Q: What is the target, and where does the antibody Fv sit on it?

The target sequence: MSEIIIRRRHDKSLAEARTAAEHMAGELQEEFGLDYAWDGNRMRFKRPGVTGELTLDEKEVSLSIRLGLLLFAVKPAIERAAHRYFDENFPV

The starting Fv: VH: QVQLVQSGAEVKKPGSSVKVSCKASGGSSTLNIDSWVRQAPGQGLEWMGGIVPKYRLENYAQKFQGRVTITADESTSTAYMELSSLRSEDTAVYYCARVLLYNFLDLGEGPDIELIWGQGTTVTVSS VL: QSALTQPASVSASPGQSITISCTGTSSDDDFGSDASWYQQHPGKAPKLLIFDDDERSSGVSHRFSGSKSGNTASLTISGLQAEDEADYYCASANEDELRVFGTGTKVTVL

Predicted complex (target, then binder):
């Protein structure tokens, strides 16, 4: 129950998808203080109480966020925001 | 340097209600989570519930559902816990606790996350 | 409501190391999250020591360390000192509750 997992297909070029992922990461950073760093085709989020990973390839984008016990109460808010930011940056 | 200061001790009769306050002073954070934990004499810690005021999220332990109400007044930085239909087994010390989530921090500057506690409020329920 | 099981007491001499276990009381569901650890001196509020299984809270001595393997979390106190004499609680979540505390362990410094 501590994980948020969102997967989507996309029709962007890899460069366009990378830019969209960075915009989404910026929105998460601004709202929840999640910093990110790229490691190849993966974007990693880490701070005390939160870990996460965004994986990106030519056809799919996948986001996984794991919340520590101290932040479990915020899970519904983070999940709603993640879905909203996904819809904005990777529209169907 | 955030501190939580709770209201004073209370003596209550069975069937009444108690409302304990928890005021925060100092500092600021991106997100706060306010929780309430009690401890009966000689017993362990018992989680009662919590609130995330920014998102209006509330969670209550199953044991207390229907008897406990947790609220917050952000203008005064004060959280409240009200427990109704008091019984003798509700005699305990009641603690507020706050998770403070901070935004991006410079290297070597302050914590990213903190959990702080109030000093506790003794509630005694006796006839 | 299920509790996480801890030994009732542990004692050792100054300078020694101790380890406190925290185990789910039923199957996998009782220990379904990371662990946190709290120290409580008599008459005082609890203090967070460890969260996210092994992360030290700000200002906590490096003598305190946490780990988790399978359904058991552990708190280790190295270089035991007189001020470490206190009650210690683990916490986690389970299927029913966002927060469940362990049964508590009294540490005595001999």
């Amino acid at each position: 129950m501590s994980e948020i997992i969102i997967r989507r297909r996309h029709d962007k070029s890899l460069a366009e998808a990378r830019t969209a992922a960075e915009h989404m990461a910026g929105e998460l950073q601004e709202e929840f203080g999640l910093d990110y760093a790229w490691d190849g085709n993966r974007m990693r989020f880490k701070r005390p109480g939160v870990t996460g990973e965004l994986t990106l390839d030519e056809k799919e984008v996948s986001l996984s966020i794991r919340l520590g016990l101290l932040l479990f109460a915020v899970k519904p808010a983070i999940e709603r925001a993640a879905h909203r930011y996904f819809d904005e940056n990777f529209p169907v | 340097q955030v501190q939580l200061v709770q209201s004073g001790a209370e003596v209550k009769k069975p069937g009444s209600s108690v409302k304990v306050s928890c005021k925060a002073s100092g500092g600021s954070s991106t997100l706060n989570i306010d929780s309430w934990v009690r401890q009966a004499p000689g017993q362990g810690l018992e989680w009662m519930g919590g609130i995330v005021p920014k998102y209006r999220l509330e969670n209550y332990a199953q044991k207390f559902q229907g008897r406990v109400t947790i609220t917050a007044d952000e203008s005064t930085s004060t959280a409240y816990m009200e427990l109704s239909s008091l019984r003798s087994e509700d005699t305990a010390v009641y603690y507020c606790a706050r998770v403070l989530l901070y935004n991006f921090l410079d290297l070597g500057e302050g914590p990213d996350i903190e959990l702080i506690w109030g000093q506790g409020t003794t509630v005694t329920v006796s006839s | 409501q299920s509790a996480l099981t801890q030994p009732a007491s542990v004692s050792a001499s100054p300078g020694q190391s101790i380890t406190i276990s925290c185990t789910g009381t039923s199957s996998d569901d009782d220990f379904g999250s990371d662990a946190s650890w709290y120290q409580q001196h008599p008459g005082k509020a609890p203090k967070l020591l460890i969260f996210d299984d092994d992360e030290r809270s700000s200002g906590v001595s490096h003598r305190f360390s946490g780990s988790k393997s399978g359904n058991t979390a552990s708190l280790t106190i190295s270089g035991l000192q007189a001020e470490d004499e206190a009650d210690y609680y683990c916490a986690s979540a389970n299927e029913d509750e966002l927060r469940v505390f362990g049964t508590g362990t009294k540490v005595t410094v001999l």

A: It is a polyhydroxyalkanoic acid system family protein from Candidatus Accumulibacter, or possibly one domain of it. The site includes a hydrophobic helical stretch from Leu69 to Ala77, helical Gln29 to Phe32, and a strand-to-loop segment from Arg47 to Gly49. Numbering is sequential along each chain. All structures and outcomes here are computed predictions, not measurements.

Q: Heavy-chain Leu101 touches target Arg47 and Leu71, and heavy-chain Ile113 touches Pro48, Leu70 and Leu71. What do Leu101Val and Ile113Ser do?

A: They are predicted to destabilize the complex greatly. Val101 keeps only target Leu71, while Ser113 touches Leu70 and hydrogen-bonds to Arg47. That bond probably cannot repay the lost hydrophobic packing.

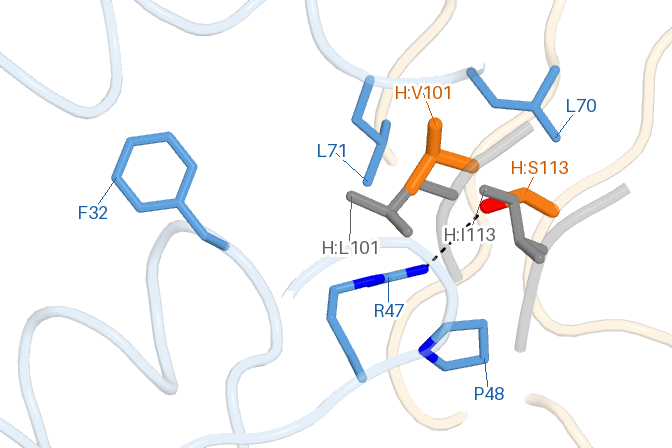
Heavy-chain Leu101Val and Ile113Ser near target Arg47, Leu70 and Leu71, with old side chains gray, new ones orange and target residues blue. Throughout, dashed lines are the polar contacts of just the one model drawn; some don't hold up in repeat predictions, and the text doesn't count them.

Q: Heavy-chain Val52 meets target Ala73 and Val74, and light-chain Phe51 covers Pro48 and Leu70. How about Val52Leu with Phe51Ile?

A: Predicted binding is sharply reduced. Ile51 keeps the same partners, but Leu52 loses target Ala73, and light-chain Asp34 leaves Gly68 and Leu69. Shape seems to matter even among hydrophobic side chains.

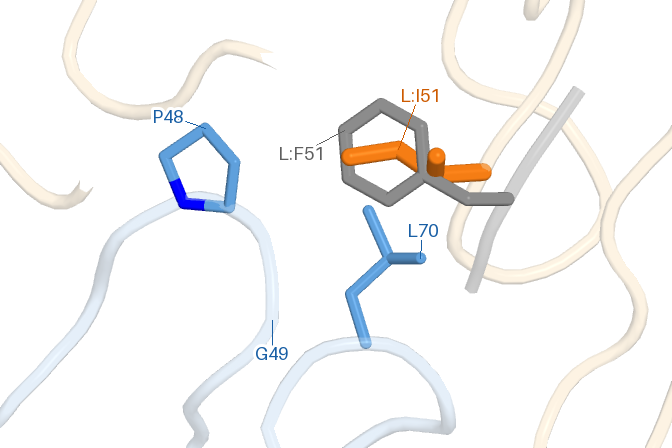
Light-chain Phe51Ile beside target Pro48 and Leu70.

Q: Heavy-chain Tyr102 hydrogen-bonds through its backbone to target Arg47, and light-chain Ala91 grazes Leu69. What of Tyr102Asp with Ala91Phe?

A: Predicted binding is essentially unchanged, so neither is kept. The backbone bond survives, and Phe91 rests against target Leu69, perhaps offsetting contacts lost at Asp35 and Pro48.

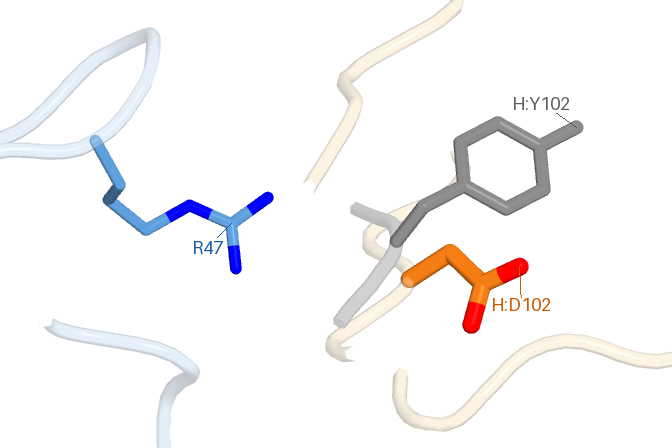
Heavy-chain Tyr102Asp beside target Arg47.

Q: Heavy-chain Leu57 touches target Pro76, and heavy-chain Asn59 skims Ala73. Light-chain Ala93 and Arg99 meet Phe72 and Leu69, respectively. What follows from Leu57Phe, Asn59Asp, Ala93Tyr and Arg99Lys?

A: This mutant is far inferior by the score. Phe57, Asp59 and Lys99 gather at target Phe72, and Tyr93 meets Leu69. The pose shifts and heavy-chain Tyr55 loses target Glu31 and Phe32, possibly because the new rings need more room.

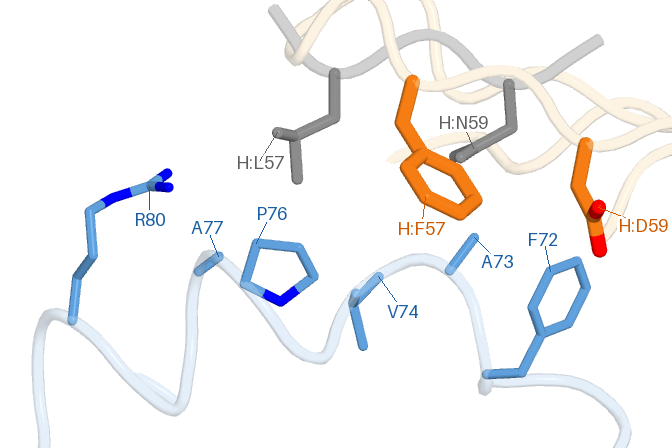
Heavy-chain Leu57Phe and Asn59Asp near target Phe72, Ala73 and Pro76.

Q: Heavy-chain Leu31 touches target Val74, heavy-chain Val99 and Ile113 share Leu70, and light-chain Ala93 meets Phe72. What about Leu31Ile, Val99Thr, Ile113Leu and Ala93Leu?

A: Predicted binding is improved, and this becomes the running best. Ile31 reaches target Phe32 and Leu93 spans Leu69 and Phe72, though Thr99 loosens and Leu113 holds only Leu71. Broader hydrophobic coverage may explain the gain, but no single edit can be credited.

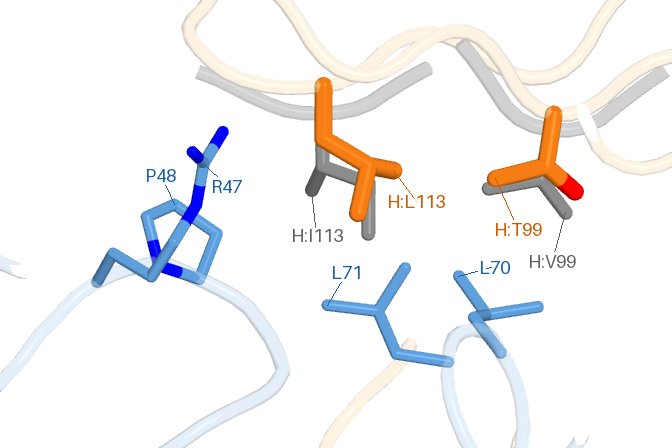
Heavy-chain Ile113Leu and Val99Thr near target Pro48, Leu70 and Leu71.

Q: Heavy-chain Thr30 grazes target Glu31, and heavy-chain Leu57 rests on Pro76. How do Thr30Ile and Leu57Ile fare?

A: They are predicted to strengthen binding, and both join the running best. Ile30 packs against target Phe32, Ile57 keeps Pro76, and heavy-chain Thr99 and Leu113 settle onto Leu70. Burying more of the Phe32 ring plausibly helps.

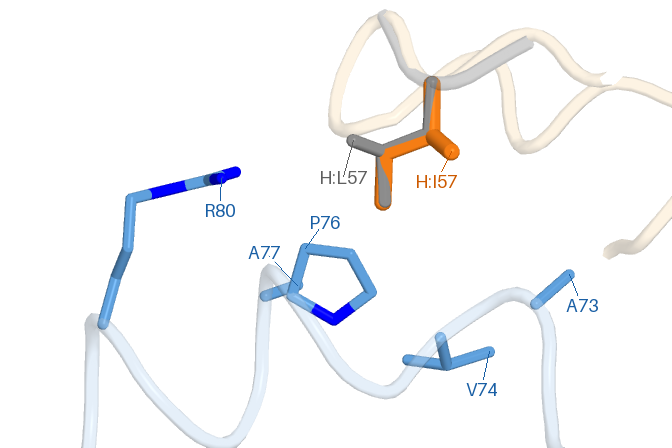
Heavy-chain Leu57Ile near target Pro76 and Ala77.

Q: Heavy-chain Ile33 touches target Leu71, Ala73 and Val74, and heavy-chain Leu101 touches Arg47 and Leu71. Light-chain Ser33 meets Met1, and light-chain Ser92 brushes Leu69. What happens with heavy-chain Ile33Lys and Leu101Val plus light-chain Ser33Thr and Ser92Arg?

A: Predicted binding is greatly reduced. No reliable pose emerges, so contacts cannot explain it, though burying lysine against a hydrophobic helix would probably be costly.

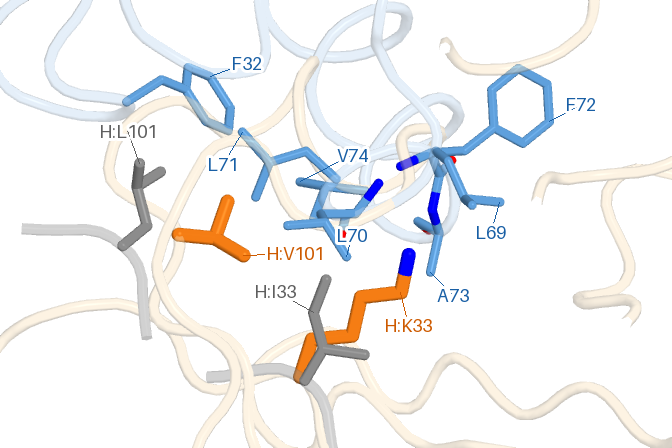
Heavy-chain Ile33Lys and Leu101Val, overlaid on the earlier pose, near target Leu71, Ala73 and Val74.

Q: Heavy-chain Ile57 touches target Pro76, and heavy-chain Tyr102 bonds to Arg47. And Ile57Leu with Tyr102Gln?

A: The mutant is about level by the score and is set aside. Both contacts persist. Leucine seems as suitable as isoleucine here, hinting that heavy-chain Ile30 mattered more in the earlier gain.

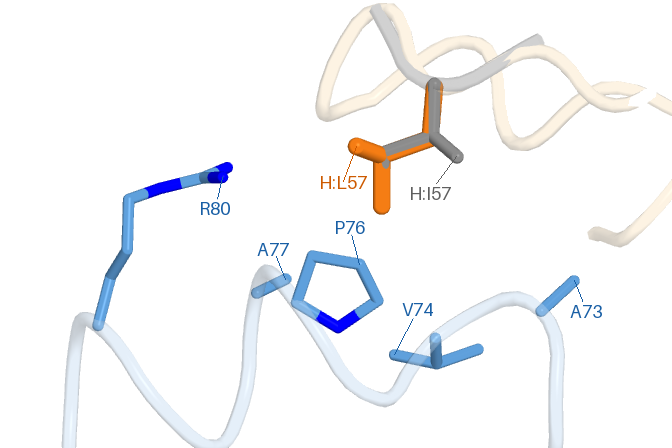
Heavy-chain Ile57Leu near target Pro76 and Ala77.

Q: Heavy-chain Asn59 skims target Ala73, and light-chain Asp52 hydrogen-bonds to the Gly49 backbone. What do Asn59Glu and Asp52Glu change?

A: Predicted binding is about the same, and the running best stands. Each glutamate repeats the old contact, so the extra length appears tolerated.

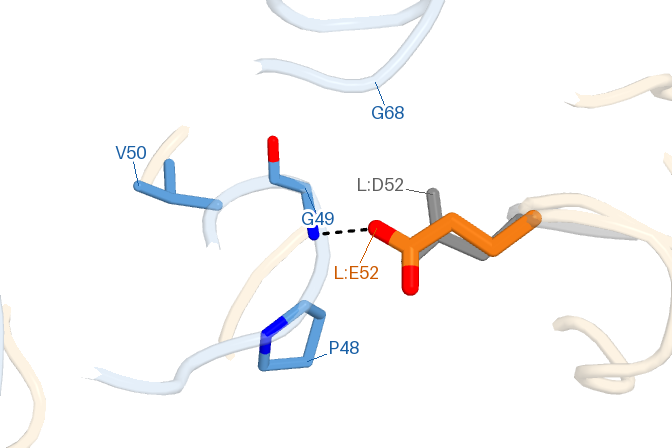
Light-chain Asp52Glu beside target Gly49 and Val50.

Q: Heavy-chain Asp112 touches target Pro48 and bonds through its backbone to Arg47. Suppose Asp112Gly accompanies light-chain Asp52Glu?

A: The score hardly moves, and neither is retained. Gly112 loses target Pro48, but the bonds to Arg47 and Gly49 remain, suggesting that the Asp112 side chain contributes little.

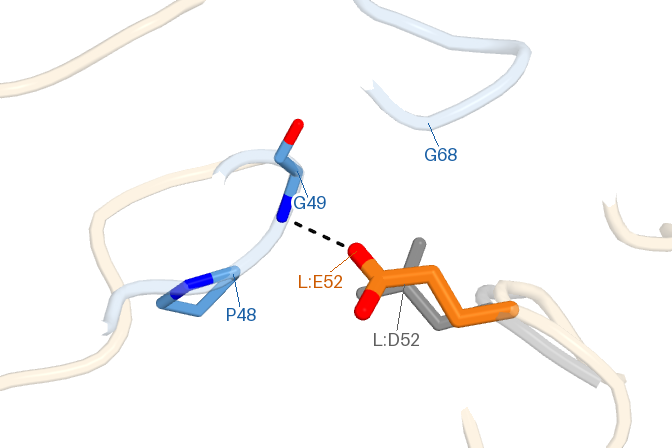
Light-chain Asp52Glu near target Pro48, Gly49 and Gly68.

Q: Light-chain Asp29 has no lasting contact, while light-chain Ser33 touches target Met1. What about Asp29Val and Ser33Asn?

A: They leave predicted binding effectively unchanged and are dropped. Val29 stays uninvolved. Asn33 bonds to the backbone of target Leu67 and Leu69, while light-chain Asp34 trades Leu69 for a salt bridge with Arg66. Gains and losses may cancel.

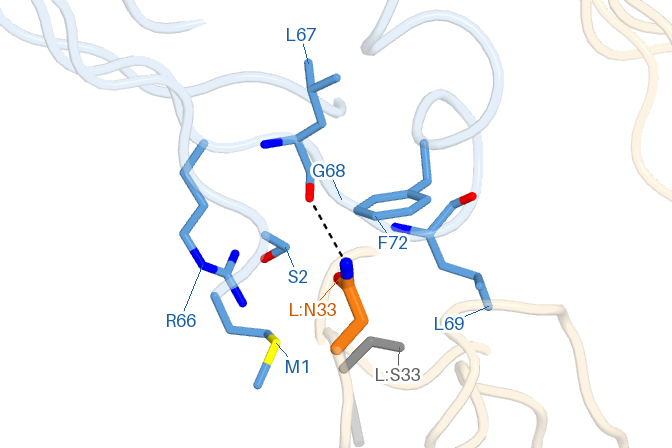
Light-chain Ser33Asn near target Leu67, Gly68 and Leu69.

Q: Heavy-chain Ile30 and Ile57 touch target Phe32 and Pro76, respectively. Heavy-chain Tyr55 bonds to Glu31 and lies against Phe32 and Ala77, and light-chain Asp52 bonds to Gly49. How do Ile30Lys, Tyr55Ile, Ile57Phe and Asp52Ile fare?

A: They are predicted to weaken binding severely. The model cannot place this mutant with confidence, so blaming lost hydrogen bonds or a charge beside target Phe32 is conjecture.

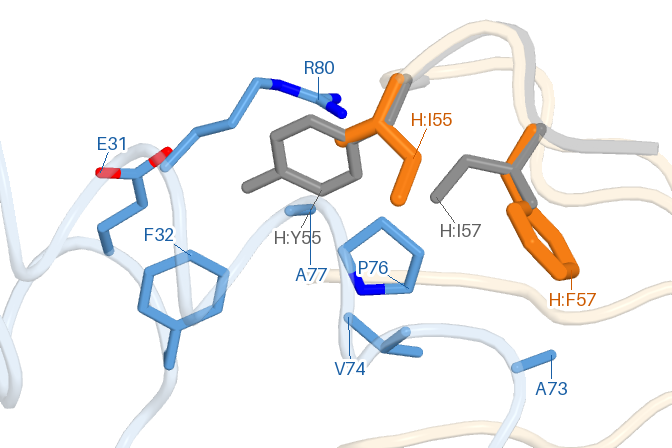
Heavy-chain Tyr55Ile and Ile57Phe, overlaid on the earlier pose, near target Glu31, Phe32 and Pro76.

Q: Heavy-chain Lys54 and Phe104 graze target Glu31 and Asp35, respectively. Heavy-chain Leu113 covers Pro48, Leu70 and Leu71, and light-chain Arg99 bonds to the Leu69 backbone. What of Lys54Ala, Phe104Tyr, Leu113Lys and Arg99Tyr?

A: The combination is predicted to destabilize the complex strongly. The pose moves, with Tyr99 on target Leu69 and Phe72 but no edited heavy-chain residue in steady contact. Lysine probably suits the leucine patch poorly, although it is not tested alone.

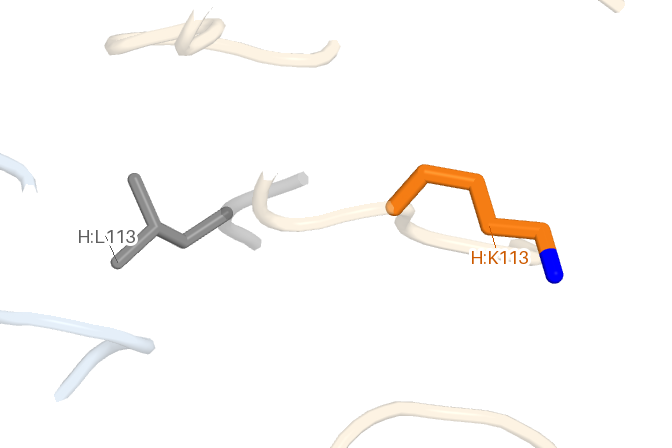
Heavy-chain Leu113Lys, with the old binder overlaid on the new pose and no target residue close enough to draw.

Q: Heavy-chain Ile31 touches target Phe32 and Val74, heavy-chain Ile33 spans Leu71, Ala73 and Val74, and heavy-chain Tyr102 bonds to Arg47. Light-chain Phe51 covers Pro48 and Leu70. What about Ile31Leu, Ile33Tyr, Tyr102Thr and Phe51Tyr?

A: This mutant is inferior by the score. Leu31 keeps only target Val74 and Tyr33 only Ala73. Thr102 disengages, while Tyr51 retains its partners. A looser fit against the helices is a likely cause.

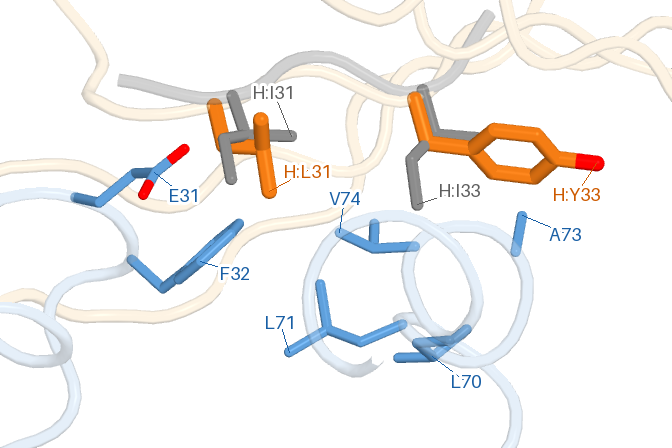
Heavy-chain Ile33Tyr and Ile31Leu near target Phe32, Ala73 and Val74.

Q: Heavy-chain Ile30 and Ile57 still touch target Phe32 and Pro76. Light-chain Ser33 meets Met1, and light-chain Phe51 covers Pro48 and Leu70. What comes of Ile30Val, Ile57Leu, Ser33Ala and Phe51Trp?

A: Predicted binding is reduced. Leu57 keeps target Pro76, but Val30 loses Phe32, Ala33 loses Met1 and Trp51 loses Pro48. Light-chain Asp52 also releases Gly49. Valine may be too short and tryptophan too bulky.

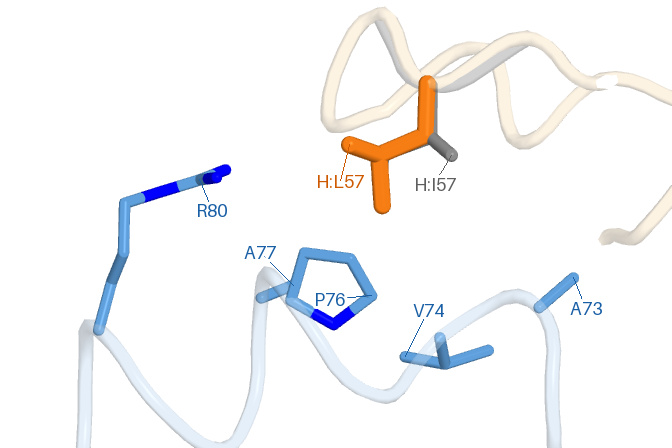
Heavy-chain Ile57Leu near target Ala73, Pro76 and Arg80.

Q: Which design is best overall?

A: The mutant carrying heavy-chain Thr30Ile, Leu31Ile, Leu57Ile, Val99Thr and Ile113Leu with light-chain Ala93Leu. It is superior to the start by the score, and its interface is confidently predicted.

Its sequence: VH: QVQLVQSGAEVKKPGSSVKVSCKASGGSSIINIDSWVRQAPGQGLEWMGGIVPKYRIENYAQKFQGRVTITADESTSTAYMELSSLRSEDTAVYYCARTLLYNFLDLGEGPDLELIWGQGTTVTVSS VL: QSALTQPASVSASPGQSITISCTGTSSDDDFGSDASWYQQHPGKAPKLLIFDDDERSSGVSHRFSGSKSGNTASLTISGLQAEDEADYYCASLNEDELRVFGTGTKVTVL

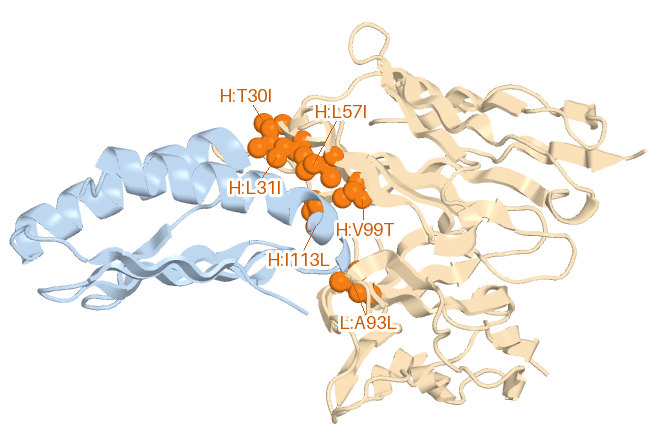
The final complex, with the target pale blue, the binder pale orange and side chains that differ from the start as orange spheres.

Q: What does this target want from a binder?

A: The predictions favor closely fitting aliphatic side chains: heavy-chain Ile30 and Ile31 on target Phe32, heavy-chain Ile33 and Val52 on Ala73 and Val74, heavy-chain Leu101 and Leu113 around Leu71, and light-chain Leu93 on Leu69 and Phe72. Heavy-chain position 57 accepts leucine or isoleucine.

They also favor keeping the rings of heavy-chain Tyr55 and light-chain Phe51, an acidic light-chain residue 52 for target Gly49, and backbone bonds to Arg47 from heavy-chain positions 102 and 112, where side chains have some freedom. They disfavor lysine against the hydrophobic patches, shortened packing residues and larger rings at snug positions, though each warning rests on edits made in combination.